The target is a plasmid stabilization protein from unclassified Acidobacteriota.

Target sequence: MNVSEPASLELTEAVRWYEERRPGWGSRLFDSVTDALTLIEAYSEIGSVRQGPFSARQFRVRGFPYVIVYRVRSDDIYVVAVAHTSRRPGYWSHRD

Starting nanobody, numbered sequentially along the chain like the target: EVQLVESGGGLVQAGGSLRLSCVASGIINDNNVLAWYRQPPGNERDWVATIFHLTILYADSVKGRFTVSRDNAKNTLYLQMNSLEPEDTATYYCWDKGRQIWGQGTLVTVSS

Predicted structure:
Amino acid sequence: MNVSEPASLELTEAVRWYEERRPGWGSRLFDSVTDALTLIEAYSEIGSVRQGPFSARQFRVRGFPYVIVYRVRSDDIYVVAVAHTSRRPGYWSHRD
Amino acid sequence: EVQLVESGGGLVQAGGSLRLSCVASGIINDNNVLAWYRQPPGNERDWVATIFHLTILYADSVKGRFTVSRDNAKNTLYLQMNSLEPEDTATYYCWDKGRQIWGQGTLVTVSS
């Protein structure tokens, strides 16, 4: 599994945002995201197929308004985004 | 079958510094959720720090004093501990979340 730099930055920003508002909540978000990544690695087709030119899948982060956007590639799983559900659908579509 | 081995523990006076290393027998890199835990004598194992890609988290008790880092070329996780206090006395363990494996630990003793 490989996590893109934009997705890593989104995770870091989300963790910081929650921790600043409620101590310990950044850690809870982080745990929920990394639990989701563990499931995706074990069950690569667990996420819902997103229609479009990039064959991306989405998997909801438990307890937080975030989704993991990822693609299943021939050699690995590529995490495209850690996306807040309020953002425009497909805003990440230019990411490789 | 991947093993984690901690080193760098020892006796240090309060206010001093130590750098702990955790060497993996297999690949560890940005895609691994890696953490340091510590177990004070007679107590439960407590979380210290976690690193995953660009995200780094610290327990409140160590913020500003401890720094976690990773050298992917060496398959090594580090914990730089500064301004050590007697309360930091513990056996320190590294942990890989994805593999669910622990190191054997390294003892840090901070004397007053």

All structures and outcomes here are computed rather than measured, so real binding may differ.

Problem: Is the N31->Y variant predicted to bind the target worse?

Solution: Yes, far worse. The binder's N31, in CDR1, hydrogen bonds to the target's N2 and the backbone of M1 and V3. With tyrosine, no reliable binding pose emerges, perhaps because the ring cannot stand in for a compact amide. The starting design remains the running best.

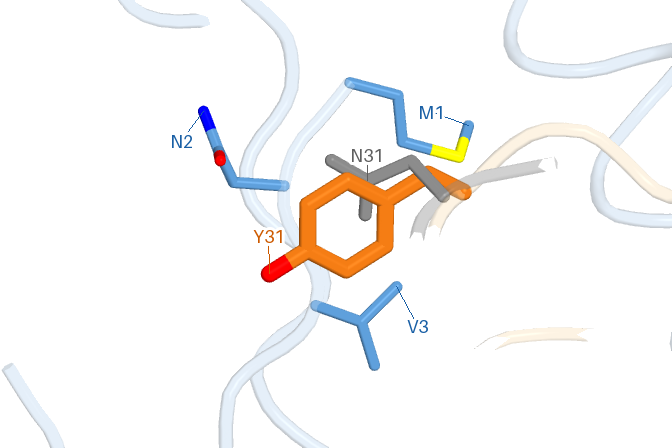
N31->Y beside target M1, N2 and V3, with the old side chain in gray, the new one in orange and target residues in blue. These views use one predicted model apiece and draw its polar contacts as dashes; the description keeps to bonds found in a majority of the models.

Problem: What consequence does L57->G have for predicted binding?

Solution: Binding becomes stronger. In CDR2, leucine rests on the target's F30, while glycine only grazes V15 and F30. The binder's framework residue W47 now meets target G26 and S27, and its F52 reaches target V3, although its N31 and V33 give up contacts. Removing the side chain probably lets the surrounding surfaces settle together. This design becomes the running best.

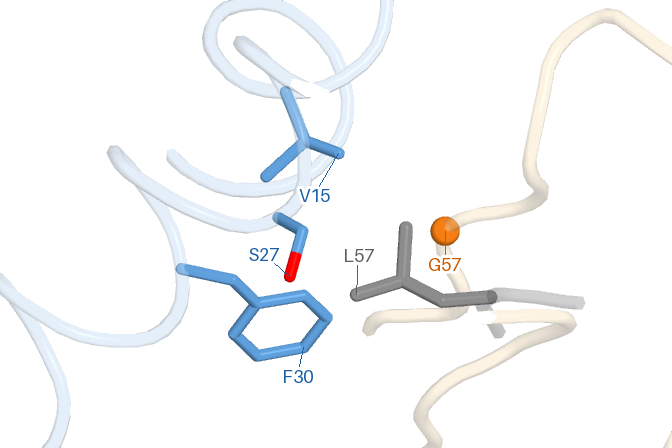
L57->G with target V15, S27 and F30.

Problem: With K97->H, is the binder expected to become less sticky toward the target?

Solution: Yes, much less sticky. This CDR3 lysine forms salt bridges with the target's D31 and D35 and hydrogen bonds to T34 and the D31 backbone. Histidine leaves no dependable pose. Shorter and mostly uncharged, it is probably a poor partner for this acidic patch. We keep lysine.

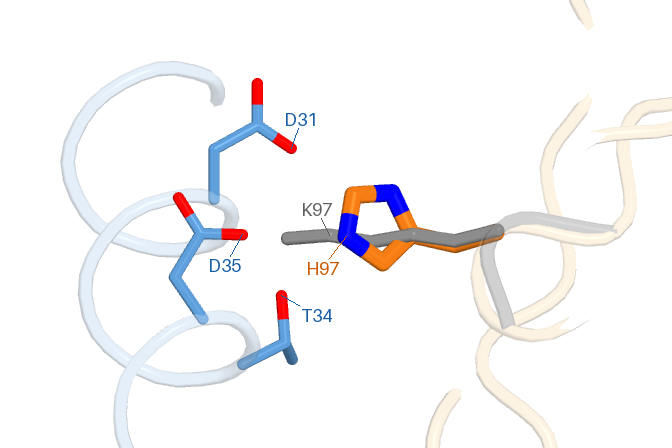
K97->H laid onto the earlier design's pose, with target D31, T34 and D35.

Problem: Does G57->F reduce the binder's predicted affinity?

Solution: Yes, sharply. Phenylalanine presses against the target's V15, S27 and F30, where glycine makes little contact. But the binder's W47 loses target G26 and S27, and its D60 loses a backbone hydrogen bond to target E19 while sitting near that like charge. As with leucine, bulk here seems to cost better contacts elsewhere. Glycine stays.

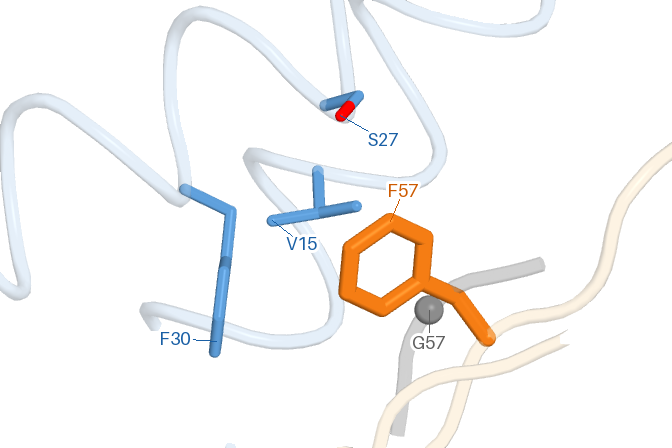
G57->F with target V15, S27 and F30.

Problem: Is A59->L a predicted gain, a loss or neutral for binding?

Solution: Neutral. This CDR2 alanine only skims the target's E19. Leucine also brushes P23 and G24, and the binder's D60 settles against E19, but the position seems too peripheral for extra hydrophobic surface to help. The running best is unchanged.

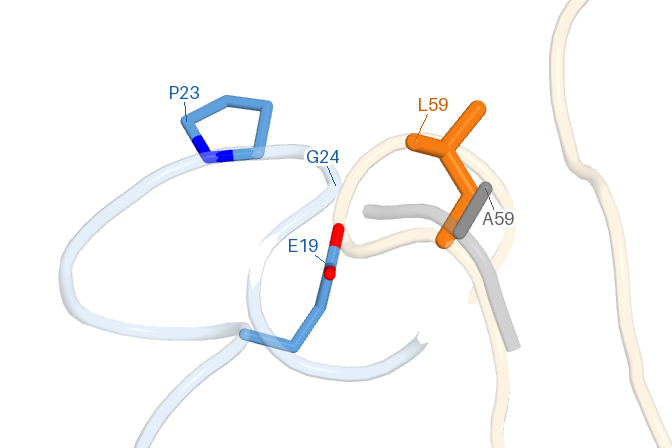
A59->L with target E19, P23 and G24.

Problem: Is the T50->R variant going to bind worse in the model?

Solution: Yes, worse. The CDR2 threonine lies against the target's F30. Arginine keeps that contact and hydrogen bonds to S27, but the pose shifts. The binder's W47 leaves target G26 and S27, and its T55 loses a hydrogen bond to the target's S8 backbone. Those losses apparently outweigh the new bond and contacts regained by binder N31 and V33. The substitution is dropped.

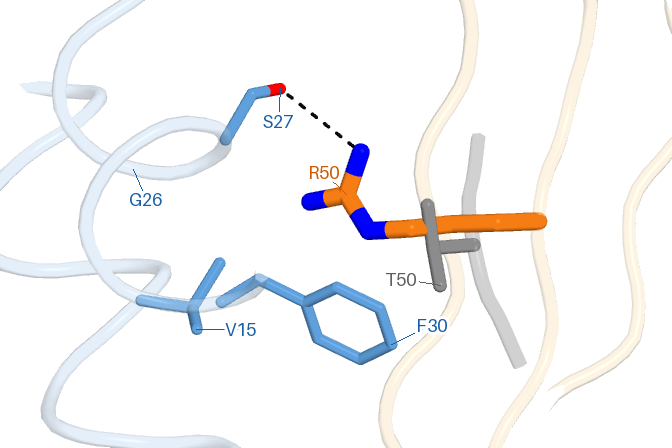
T50->R with target V15, G26, S27 and F30.

Problem: What does T55->D do to predicted binding?

Solution: Binding becomes much weaker. T55, in CDR2, hydrogen bonds to the target's S8 backbone and nestles against L11, T12 and F30. With aspartate, the model finds no convincing pose. A carboxylate likely cannot donate that bond and is costly to bury among hydrophobic residues. We do not adopt it.

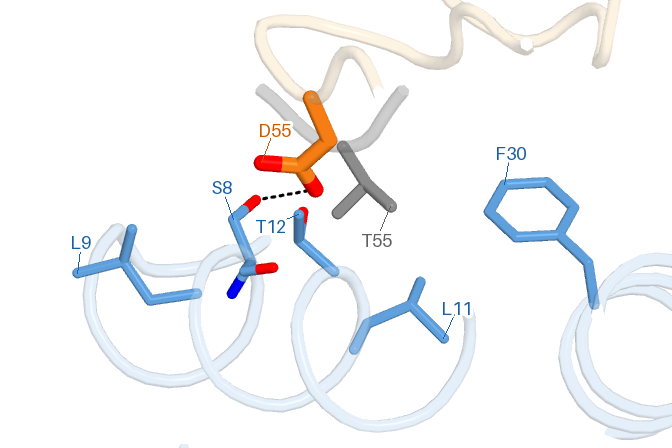
T55->D with target S8, L9, L11, T12 and F30.

Problem: Does N31->P make the modelled binder less sticky?

Solution: Yes, far less. In the running best, this asparagine only just reaches the target's M1. Proline holds no lasting contact, and the binder's K97 loses its hydrogen bonds to target D31 and T34. So small a local loss hardly explains the drop; proline may distort CDR1 and disturb the wider fit. Asparagine stays.

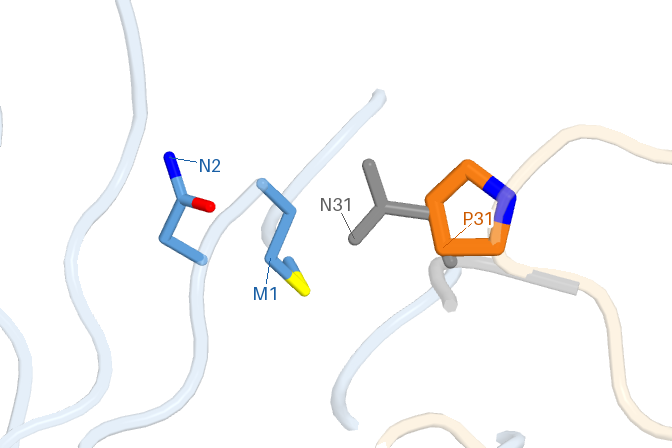
N31->P with target M1 and N2.

Problem: Is T55->F expected to reduce affinity?

Solution: Yes, expected affinity falls steeply. In place of threonine's hydrogen bond to the target's S8 and its fit against L11, T12 and F30, there is no trustworthy pose. Phenylalanine is hydrophobic like many of these neighbors, but it lacks a hydroxyl and is probably too large. It is set aside.

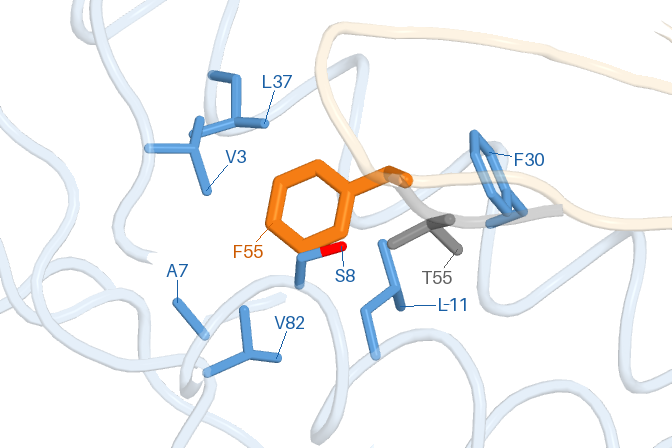
T55->F with target residues including S8, L11, F30 and L37.

Problem: Gain, loss or neutral: how does A59->K rate for predicted binding?

Solution: Neutral. Lysine could in principle pair with the target's E19, but like alanine it only brushes that residue, and no salt bridge forms. A nearby opposite charge is evidently not enough. Alanine stays.

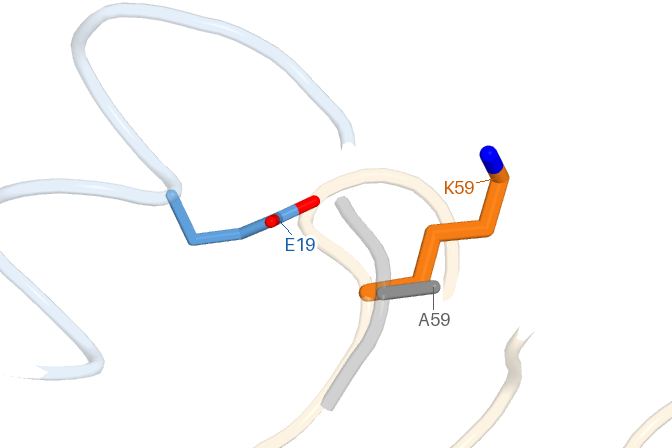
A59->K with target E19.

Problem: Is the V33->I variant predicted to bind worse?

Solution: No, about equally. Both side chains at this CDR1 position lean on the target's T34. The pose shifts, bringing binder N31 to target N2 and binder F52 to target L11, while the binder's W47, T55 and D60 each lose contact or bonding. The exchanges appear to cancel, and we keep valine.

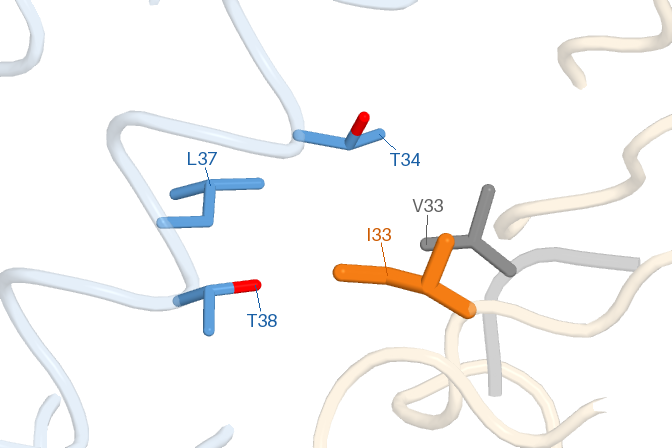
V33->I with target T34, L37 and T38.

Problem: What consequence does F52->I have for computed binding?

Solution: Binding becomes far weaker. This CDR2 phenylalanine spans the target's V3, F30, T34 and L37, a largely hydrophobic patch. Isoleucine yields no credible pose. It is hydrophobic too, but its shorter, branched shape probably cannot cover the same ground. The running best stands.

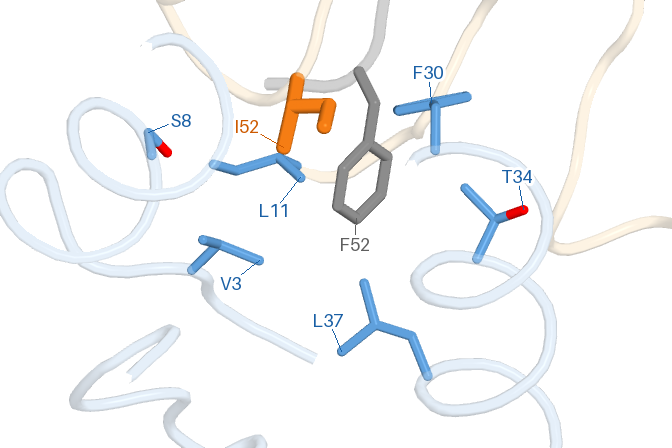
F52->I with target residues including V3, F30, T34 and L37.

Problem: With T50->A, does the binder become less sticky in the prediction?

Solution: No, it becomes stickier. Alanine still touches the target's F30. The binder's V33 joins it there, its I56 backbone hydrogen bonds to target T12, and its D60 rests on target E19, though its T55 slips off T12. A nonpolar group may suit the F30 ring better than threonine's hydroxyl does. This design is the new running best.

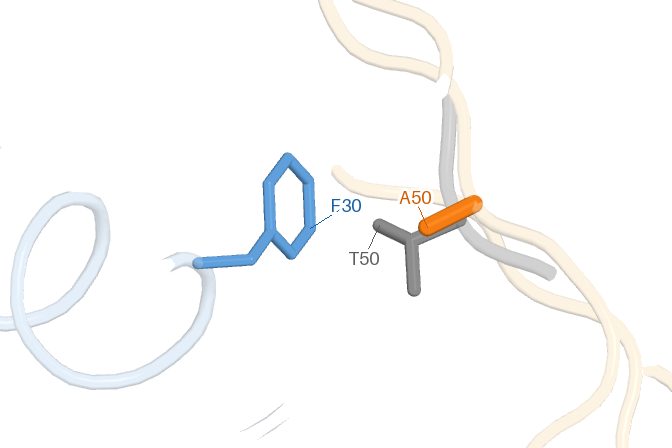
T50->A with target F30.

Problem: Does T55->S reduce modelled affinity?

Solution: No, modelled affinity increases. Serine preserves the hydrogen bond to the target's S8 backbone and the contact with L11. It gives up F30, while the binder's F52 gains contact with target T34. Together with the aspartate and phenylalanine results, this suggests a tight site that favors a small, neutral hydrogen bond donor. Serine joins the running best.

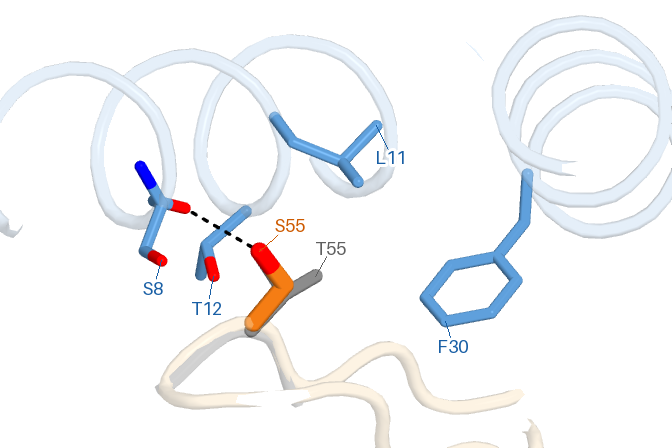
T55->S with target S8, L11, T12 and F30.

Problem: Would the model label H53->L a gain, a loss or neutral for binding?

Solution: A large loss. This CDR2 histidine lies along the target's N2 and V3, whereas leucine touches only V3. The binder's N31 also loses its packing and backbone hydrogen bond with target M1. The flat, polar ring may help hold the target's N-terminus in place. Histidine stays.

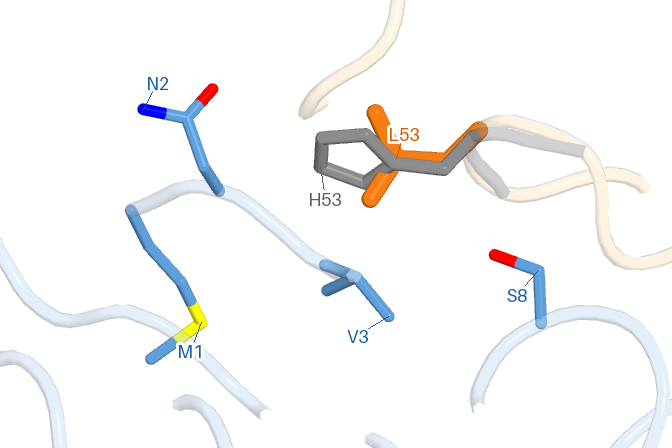
H53->L with target M1, N2, V3 and S8.

Problem: Is the Y58->N variant expected to bind worse?

Solution: No, about equally. Tyrosine and asparagine at this CDR2 position both have only marginal contact with the target's E19, so the ring seems to contribute little. The running best keeps tyrosine.

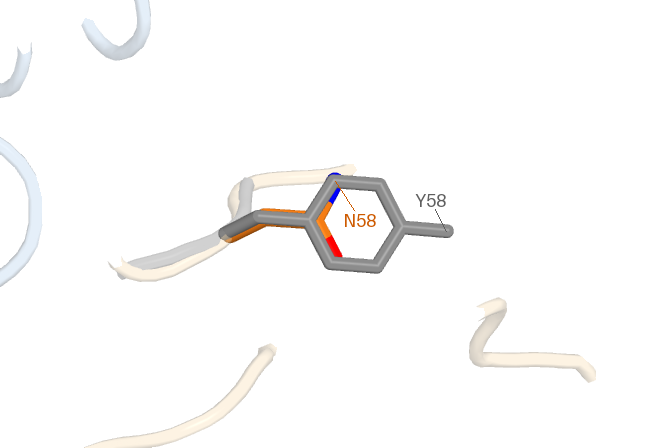
Y58->N, with no target residue close enough to be drawn.

Problem: What effect does A50->M have on predicted binding?

Solution: Essentially none. Methionine, like alanine, sits against the target's F30. The binder's S55 gains contact with that ring as its V33 loses it. Since a long nonpolar side chain is tolerated, arginine's earlier cost may owe more to charge than to length. We keep alanine.

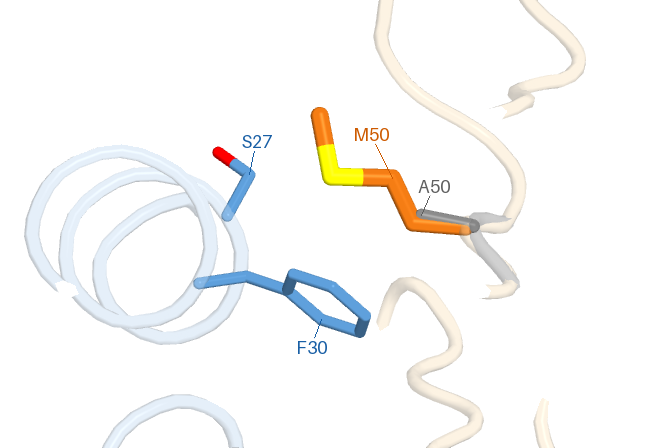
A50->M with target S27 and F30.

Problem: Does N31->Y, made in the current running best, leave the modelled binder less sticky?

Solution: Yes, less sticky. Asparagine touches the target's M1 and hydrogen bonds to its backbone. Tyrosine now finds a pose, lying across M1, N2 and V3, and both it and the binder's H53 bond to the V3 backbone. The M1 bond is gone, but these otherwise richer contacts do not clearly explain the decline. Asparagine stays.

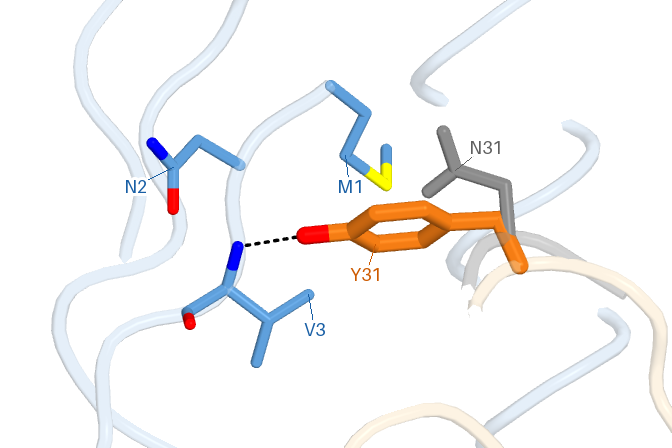
N31->Y with target M1, N2 and V3.

Problem: Does F52->L reduce the binder's computed affinity?

Solution: Yes, computed affinity decreases. Leucine retains the target's F30 but loses V3, T34 and L37. As the isoleucine result also suggests, this patch seems to need the breadth of an aromatic ring. Phenylalanine stays.

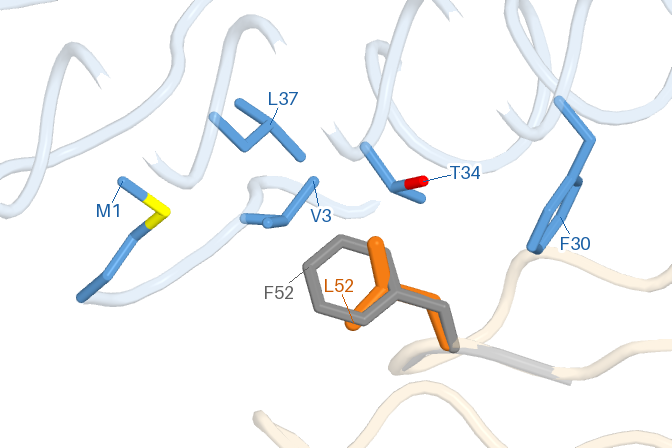
F52->L with target M1, V3, F30, T34 and L37.

The best design overall carries T50->A/T55->S/L57->G. It has a confidently modelled interface and is predicted to bind far better than the starting nanobody.

Final sequence: EVQLVESGGGLVQAGGSLRLSCVASGIINDNNVLAWYRQPPGNERDWVAAIFHLSIGYADSVKGRFTVSRDNAKNTLYLQMNSLEPEDTATYYCWDKGRQIWGQGTLVTVSS

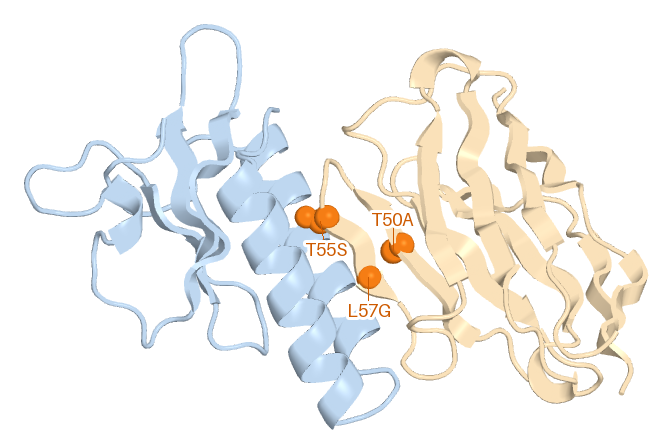
The whole final complex, with the target in pale blue, the binder in pale orange and the side chains that differ from the start as orange spheres.

For this target, the predictions favor a binder with an aromatic F52 across the target's V3, F30, T34 and L37, and a positively charged K97 at the target's D31 and D35. At the target's N-terminus, they prefer the binder's polar N31 and H53. Around the target's F30, they favor a nonpolar residue at binder position 50, valine or isoleucine at 33, and glycine at 57, which appears to let the binder's W47 reach target G26 and S27. Binder position 55 does best with a small hydroxyl side chain that bonds to the target's S8 backbone.

Binder positions 58 and 59 tolerate the substitutions tried, without benefit. The predictions argue against bulk at binder positions 55 and 57, aspartate at 55, arginine at 50, tyrosine or proline at 31, leucine at 53, histidine at 97, and trading the ring at 52 for an aliphatic side chain.